# Designing a nanobody against a DUF6527 family protein

Target, a DUF6527 family protein from Mycobacteriaceae: MAAEVLADLSAGYDRLVDHGEGIETAWYPDGSVGVRHTCDRGEKRGTIICAPRLVLDEPGGHTIVNREPVTISPSVGCFDCGLHGFIQNGRWEPC

Starting nanobody, numbered sequentially along its chain: QVKLEESGGGLVQAGRSLRLSCAASEHISSLNVMGWFRQAPGKERESVAVIFIRDDRISYADSVKGRFTISRDNAKKTLYLQMNSLKPEDTAVYYCAAKSGSRSGFKSWGQGTQVTVSS

A model of the two together, with the target as the first chain:
Amino acid sequence: MAAEVLADLSAGYDRLVDHGEGIETAWYPDGSVGVRHTCDRGEKRGTIICAPRLVLDEPGGHTIVNREPVTISPSVGCFDCGLHGFIQNGRWEPC
Amino acid sequence: QVKLEESGGGLVQAGRSLRLSCAASEHISSLNVMGWFRQAPGKERESVAVIFIRDDRISYADSVKGRFTISRDNAKKTLYLQMNSLKPEDTAVYYCAAKSGSRSGFKSWGQGTQVTVSS
């Protein structure tokens, strides 16, 4: 992608962990974590970088099973672009 | 590429219900993610409800939680959106969308069905 700078809605993290295939976890000072990725929202809304925050330790939410290497349960995804997969043993596993 | 066709839209009074249907050209169980989106006049298209097929996880926009329910019937290759307690603010064209691969971006879209909620 030549020359275009994507809007980035993930600001504020103090740690990024790369899981491969363009997928990262962004770790924020308040203890939250987001799944940082290039988010294709379709032609009209465009493509941005986002990091939707996980809801931790609540019904219907996620648990950080291991912080290093990162494992998060259950699958993670993006409501806006349909990204879906697992972060297991530090690696992105698309599903 | 999966083909999607929405139905079930119409004009309804506030407080009433509608059920939208989205017929898919292939088995829903072979898809990665399906969802409902809507676009009101002068607004950007927004996600309403999404089902992550692999592990049956569901997410809703805050504005519809408790009122809308996404569901599917694998045998009929159909995705549903049950819309209860409709409000004028729900007026929009509703689109069904799907993706079969793991990459970001819904690639298959229906043509949309109009929902109009009068007060």

All structures and changes in binding described here are predictions, not measurements.

## CDR1 and CDR2

Problem: What do N32H and R54I do to the starting nanobody?

Solution: The pair scores far below the start, which remains the current lead. Originally, binder Asn32 hydrogen-bonds to the backbone of target Cys95, and binder Arg54 rests against target His84 and Cys95. The variant cannot be placed reliably on the target, and neither substitution can be singled out.

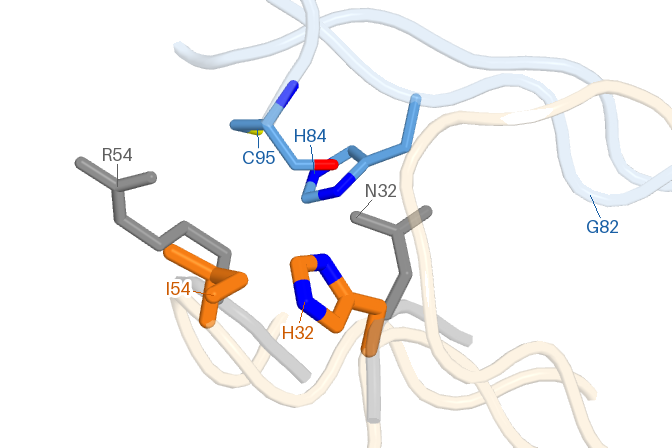
N32H and R54I near target Gly82, His84 and Cys95, with old side chains gray, new ones orange and target residues blue. Each close-up shows one of several predicted models, with close polar atoms joined by dashes; the discussion ignores those that don't recur across predictions.

Problem: How do V33A, R54L, R57L and S59I fare together?

Solution: They score above the start, and all four are carried forward. Binder Ile59 covers target Gly77, Cys78 and Phe79, where serine reached only Phe79. Binder Leu57 meets target Val76, replacing arginine's contact with Pro74 and hydrogen bond to the Ser75 backbone. Binder Leu54 keeps only target Cys95, and binder Ala33 loses target Gly82. Added nonpolar contact along the target strand may outweigh these losses and the hydrogen bonds given up by binder Asn32 and Lys99.

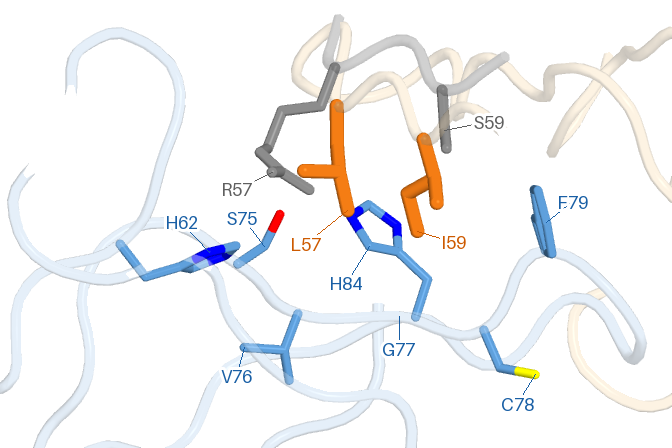
R57L and S59I beside target His62, Ser75 through Phe79, and His84.

Problem: What follows from V50H alone?

Solution: It scores far below the current lead and is dropped. Like valine, binder His50 lies against target Phe79, and it adds a hydrogen bond to that residue's backbone. However, binder Ser47 loses its bond to target Asp80, and binder Leu57 leaves target Val76. The larger, more polar ring probably disturbs a snug fit.

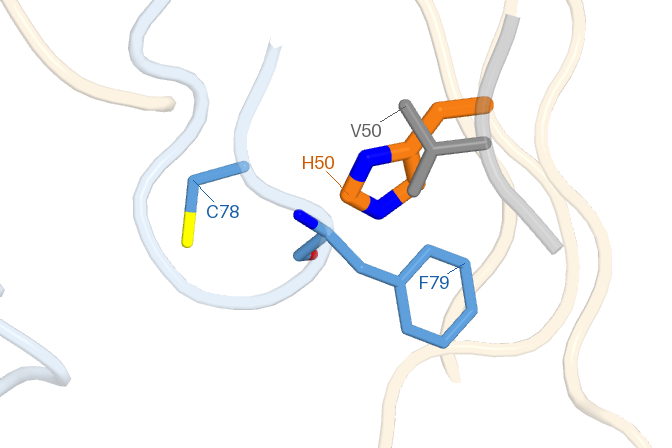
V50H beside target Cys78 and Phe79.

Problem: Where does L54Y combined with I59S land?

Solution: This variant scores above the current lead and takes its place. Binder Tyr54 keeps leucine's contact with target Cys95 and also reaches Phe86, a plausible partner for an aromatic ring. Binder Ser59 retreats to target Phe79 alone, while binder Phe52 picks up target Cys78 and Phe79 and loses Leu83. This trial cannot separate the two substitutions.

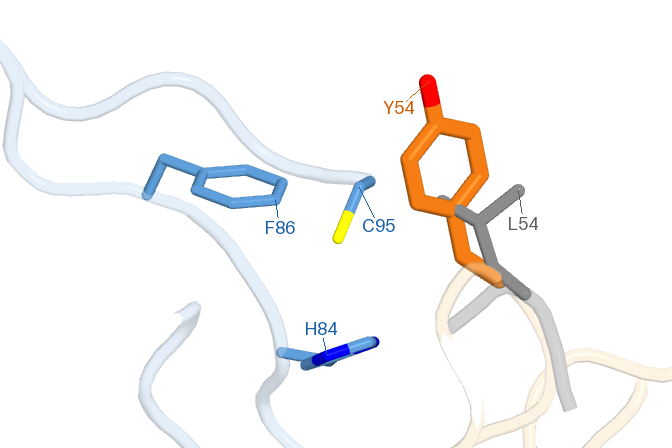
L54Y with target His84, Phe86 and Cys95.

## CDR2 and CDR3 along the target strands

Problem: What is the effect of F52M with F106L?

Solution: The result scores far below the current lead, so both phenylalanines stay. Binder Phe52 spans target Gly77 through Phe79, Gly82 and His84, while binder Phe106 covers target Asp80 through Gly82. Flat rings may suit the backbone that glycines leave exposed, but the variant yields no dependable structure to check this against.

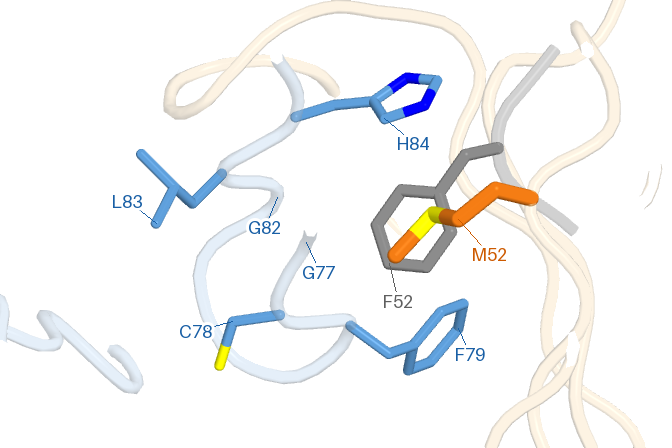
F52M among target Gly77 through Phe79 and Gly82 through His84.

Problem: How does the design respond to I28L and L57Y?

Solution: It scores far below the current lead, and neither is kept. Binder position 28 has no lasting target contact with either side chain. Binder Tyr57 trades target Val76 for His62 and Pro74, and binder Phe52 loses target Gly77 through Phe79. The bulkier residue may pull CDR2 away from that stretch.

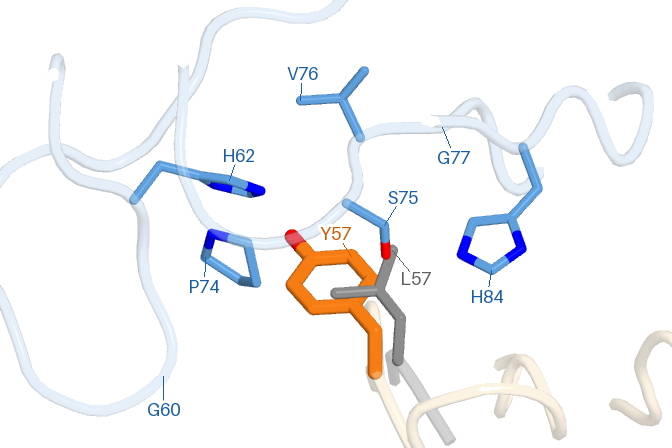
L57Y near target His62, Pro74 and Val76.

Problem: What happens when F106Y adds a hydroxyl group?

Solution: The substitution scores far below the current lead and is discarded. Binder Tyr106 retains the ring's contacts with target Asp80 through Gly82 and hydrogen-bonds to the backbones of Phe79 and Gly82. Meanwhile, binder Ser47 loses its own bond to target Phe79. The hydroxyl may displace an existing partner while paying the cost of leaving water.

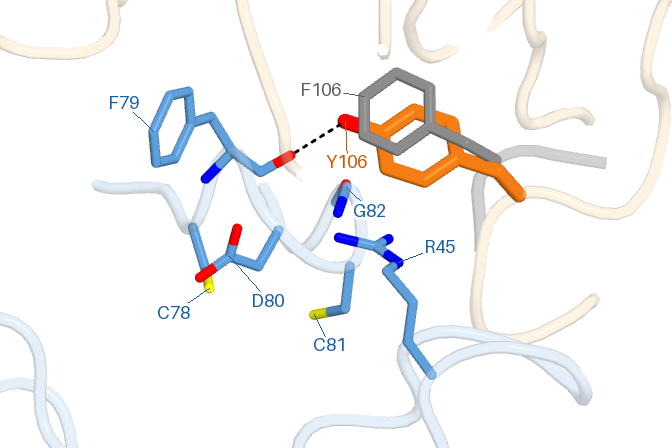
F106Y with target Arg45 and Cys78 through Gly82.

Problem: How does S104Y compare with the current lead?

Solution: The two score about level, and serine stays. Binder Ser104 only grazes target Cys81, and tyrosine finds no stable contact, which suggests that the ring has room but nothing to hold.

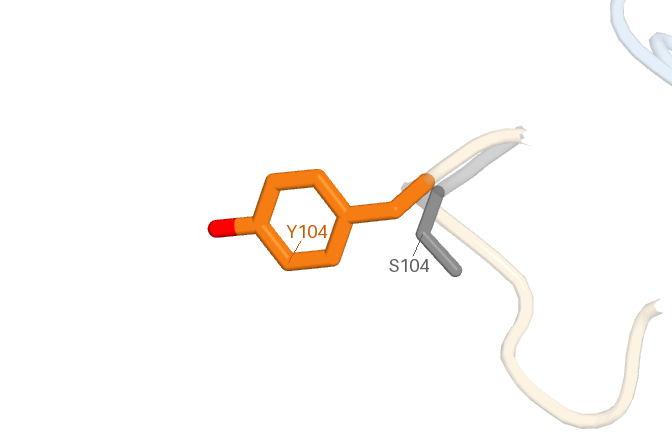
S104Y, with no target residue close enough to be drawn.

Problem: What does L57F do on its own?

Solution: It scores below the current lead, so leucine remains. Binder Phe57 leaves target Val76 for His62 and Pro74, just as tyrosine did. With no accompanying substitution, this supports the inference that a compact, branched side chain fits here better than a ring.

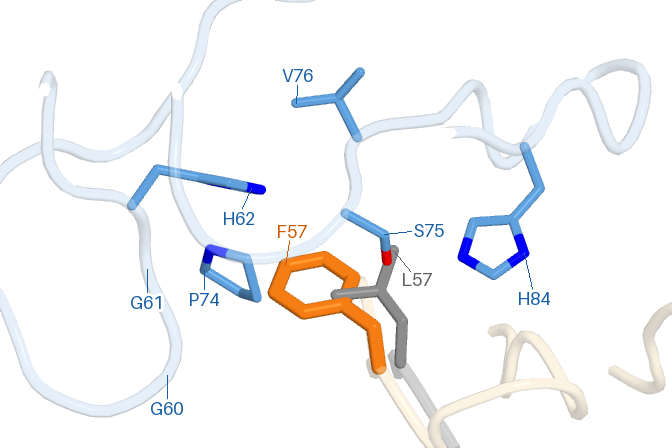
L57F near target His62, Pro74 and Val76.

Problem: What comes of pairing Y54K with S104A?

Solution: Together they score far below the current lead and are set aside. Binder Lys54 only brushes target His84 and Cys95, giving up tyrosine's packing against Phe86. Binder Ala104, like serine, hardly reaches target Cys81. Losing the ring is the likelier cause, although it is not tested alone.

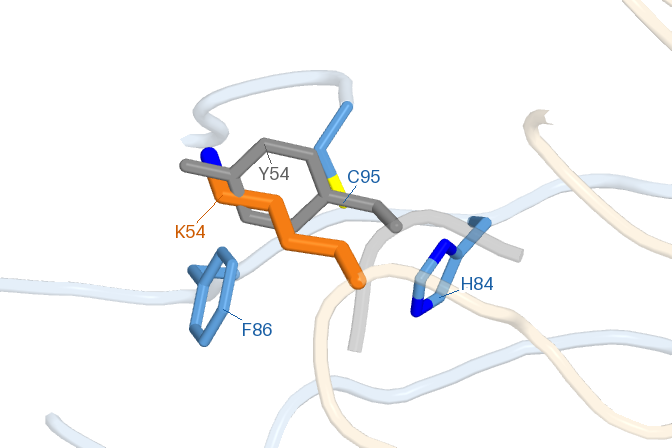
Y54K with target His84, Phe86 and Cys95.

Problem: How does S59I fare with binder Tyr54 in place?

Solution: It scores above the current lead and is carried forward. Binder Ile59 adds target Gly77 to serine's contact with Phe79, while binder Phe52 gives up target Cys78 and Phe79. Isoleucine probably covers this nonpolar patch more effectively. The new lead also differs from the earlier Leu54 lead only by L54Y, so tyrosine earns credit of its own.

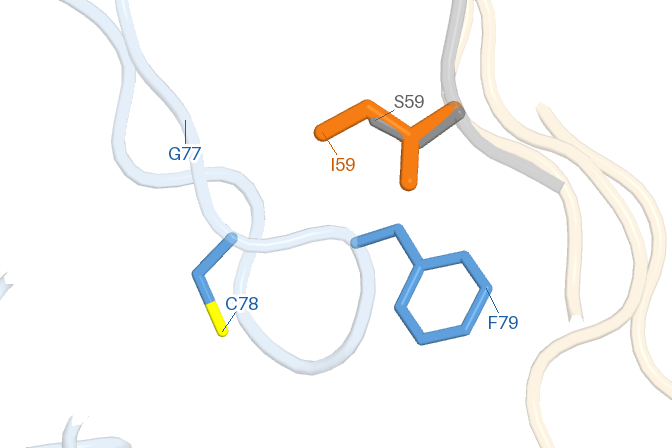
S59I against target Gly77, Cys78 and Phe79.

## Around target Cys81 and His84

Problem: What do L57G and G105L do together?

Solution: This trial scores far below the current lead, which stands. In the lead, binder Leu57 contacts target Val76, and binder Gly105 forms a backbone-to-backbone hydrogen bond with target Cys81. The variant's placement is uncertain. Removing one side chain may cost packing, and adding the other may crowd that close backbone approach.

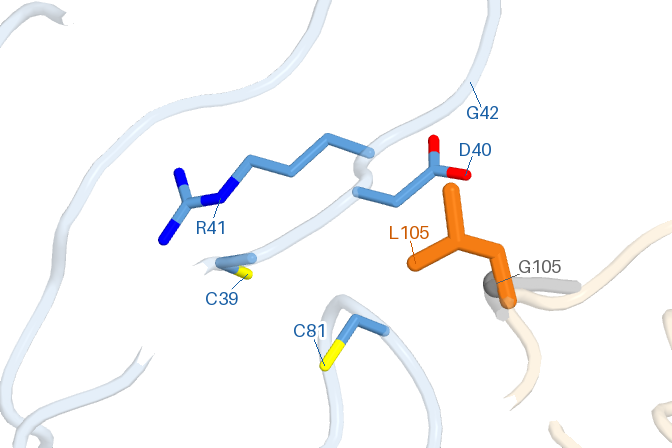
G105L, laid onto the earlier design's pose, near target Cys39 through Gly42 and Cys81.

Problem: Where does the combination of D55E, I59V, G105E and F106I land?

Solution: It scores far below the current lead, and none is adopted. All four positions make contacts in the lead, including hydrogen bonds from binder Asp55 to target Ser75 and His84. Glutamate's extra length could upset those bonds, but without a trustworthy model of the complex the cause stays open.

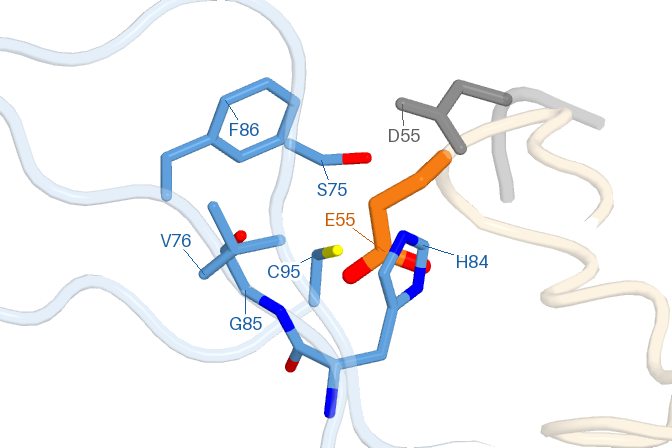
D55E, laid onto the earlier design's pose, near target Ser75, His84 and Phe86.

Problem: What about Y54F, D55Y, I59V and S104F?

Solution: This set also scores far below the current lead and is dropped. It replaces the small carboxylate that bonds to target Ser75 and His84 with a large ring, and trims the side chain lying on target Gly77 and Phe79. No reliable binding arrangement emerges, so contacts cannot show which substitution matters.

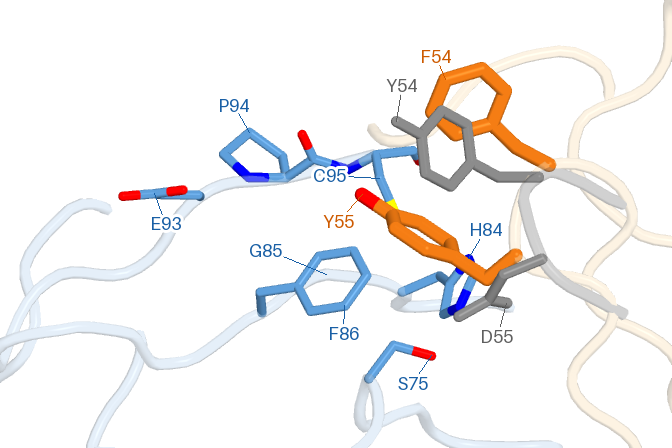
D55Y and Y54F, laid onto the earlier design's pose, near target Ser75, His84, Phe86 and Cys95.

Problem: What is the effect of S104N?

Solution: It scores roughly even with the current lead, which keeps its serine. Binder Ser104 now skims target Asp40, and asparagine makes only faint contact with target Thr38, Asp40, Cys81 and Leu83. As with tyrosine, this side chain seems to contribute little.

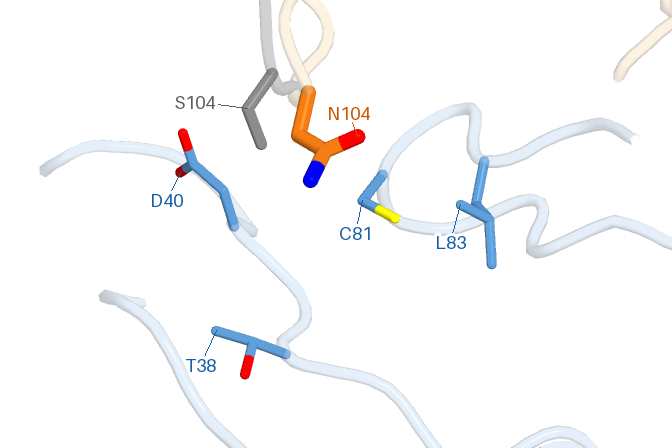
S104N with target Thr38, Asp40, Cys81 and Leu83.

Problem: How do I28L and F52W fare?

Solution: They score far below the current lead and are not kept. Binder Leu28 again has no steady partner. Binder Trp52 keeps phenylalanine's contacts, adds target Cys78 and Phe79, and hydrogen-bonds to the Gly82 backbone. Despite further gains nearby, binder Gly105 loses its bond to target Cys81, and binder Lys107 its salt bridge with target Asp40. The larger ring may gain its contacts by displacing part of CDR3.

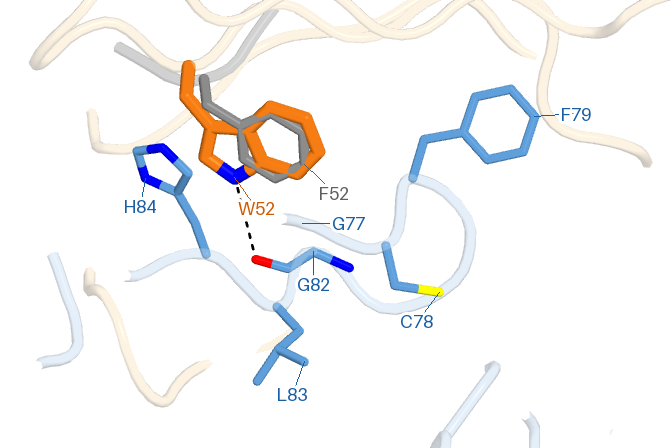
F52W among target Gly77 through Phe79 and Gly82 through His84.

## The whole interface

The best design carries V33A, R54Y, R57L and S59I. It scores far above the start, and its interface is predicted with confidence.

Final nanobody: QVKLEESGGGLVQAGRSLRLSCAASEHISSLNAMGWFRQAPGKERESVAVIFIYDDLIIYADSVKGRFTISRDNAKKTLYLQMNSLKPEDTAVYYCAAKSGSRSGFKSWGQGTQVTVSS

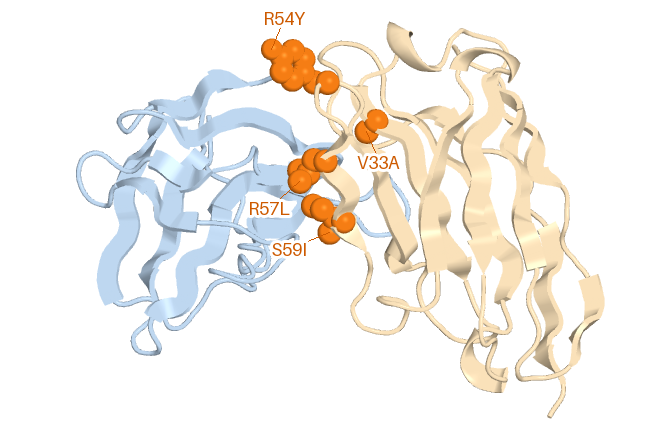
The final complex, with the target pale blue, the binder pale orange and side chains that differ from the start as orange spheres.

The predictions favor closely fitted nonpolar side chains over target Val76 through Phe79: valine at binder position 50, leucine at 57 and isoleucine at 59. They also favor tyrosine at 54, against target Phe86 and Cys95, and phenylalanines at 52 and 106, around target Gly82. The contribution of binder Ala33 is unresolved, and position 104 tolerates quite different side chains.

Polar contacts frame this core. Binder Asp55 bonds to target Ser75 and His84, binder Ser47 to target Phe79 and Asp80, and binder Gly105 to target Cys81. Binder Glu44 and Lys107 form salt bridges with target Arg45 and Asp40, respectively. None of these binder residues is tested alone, but their contacts appear worth preserving.

The predictions disfavor histidine at binder position 50, a ring at 57 and tyrosine at 106. Less directly, combined substitutions argue against lysine at 54 and against replacing binder Phe52, Asp55 or Gly105. On this target, extra bulk or a new hydrogen bond is not expected to help when it unseats the hydrogen bonds already in place.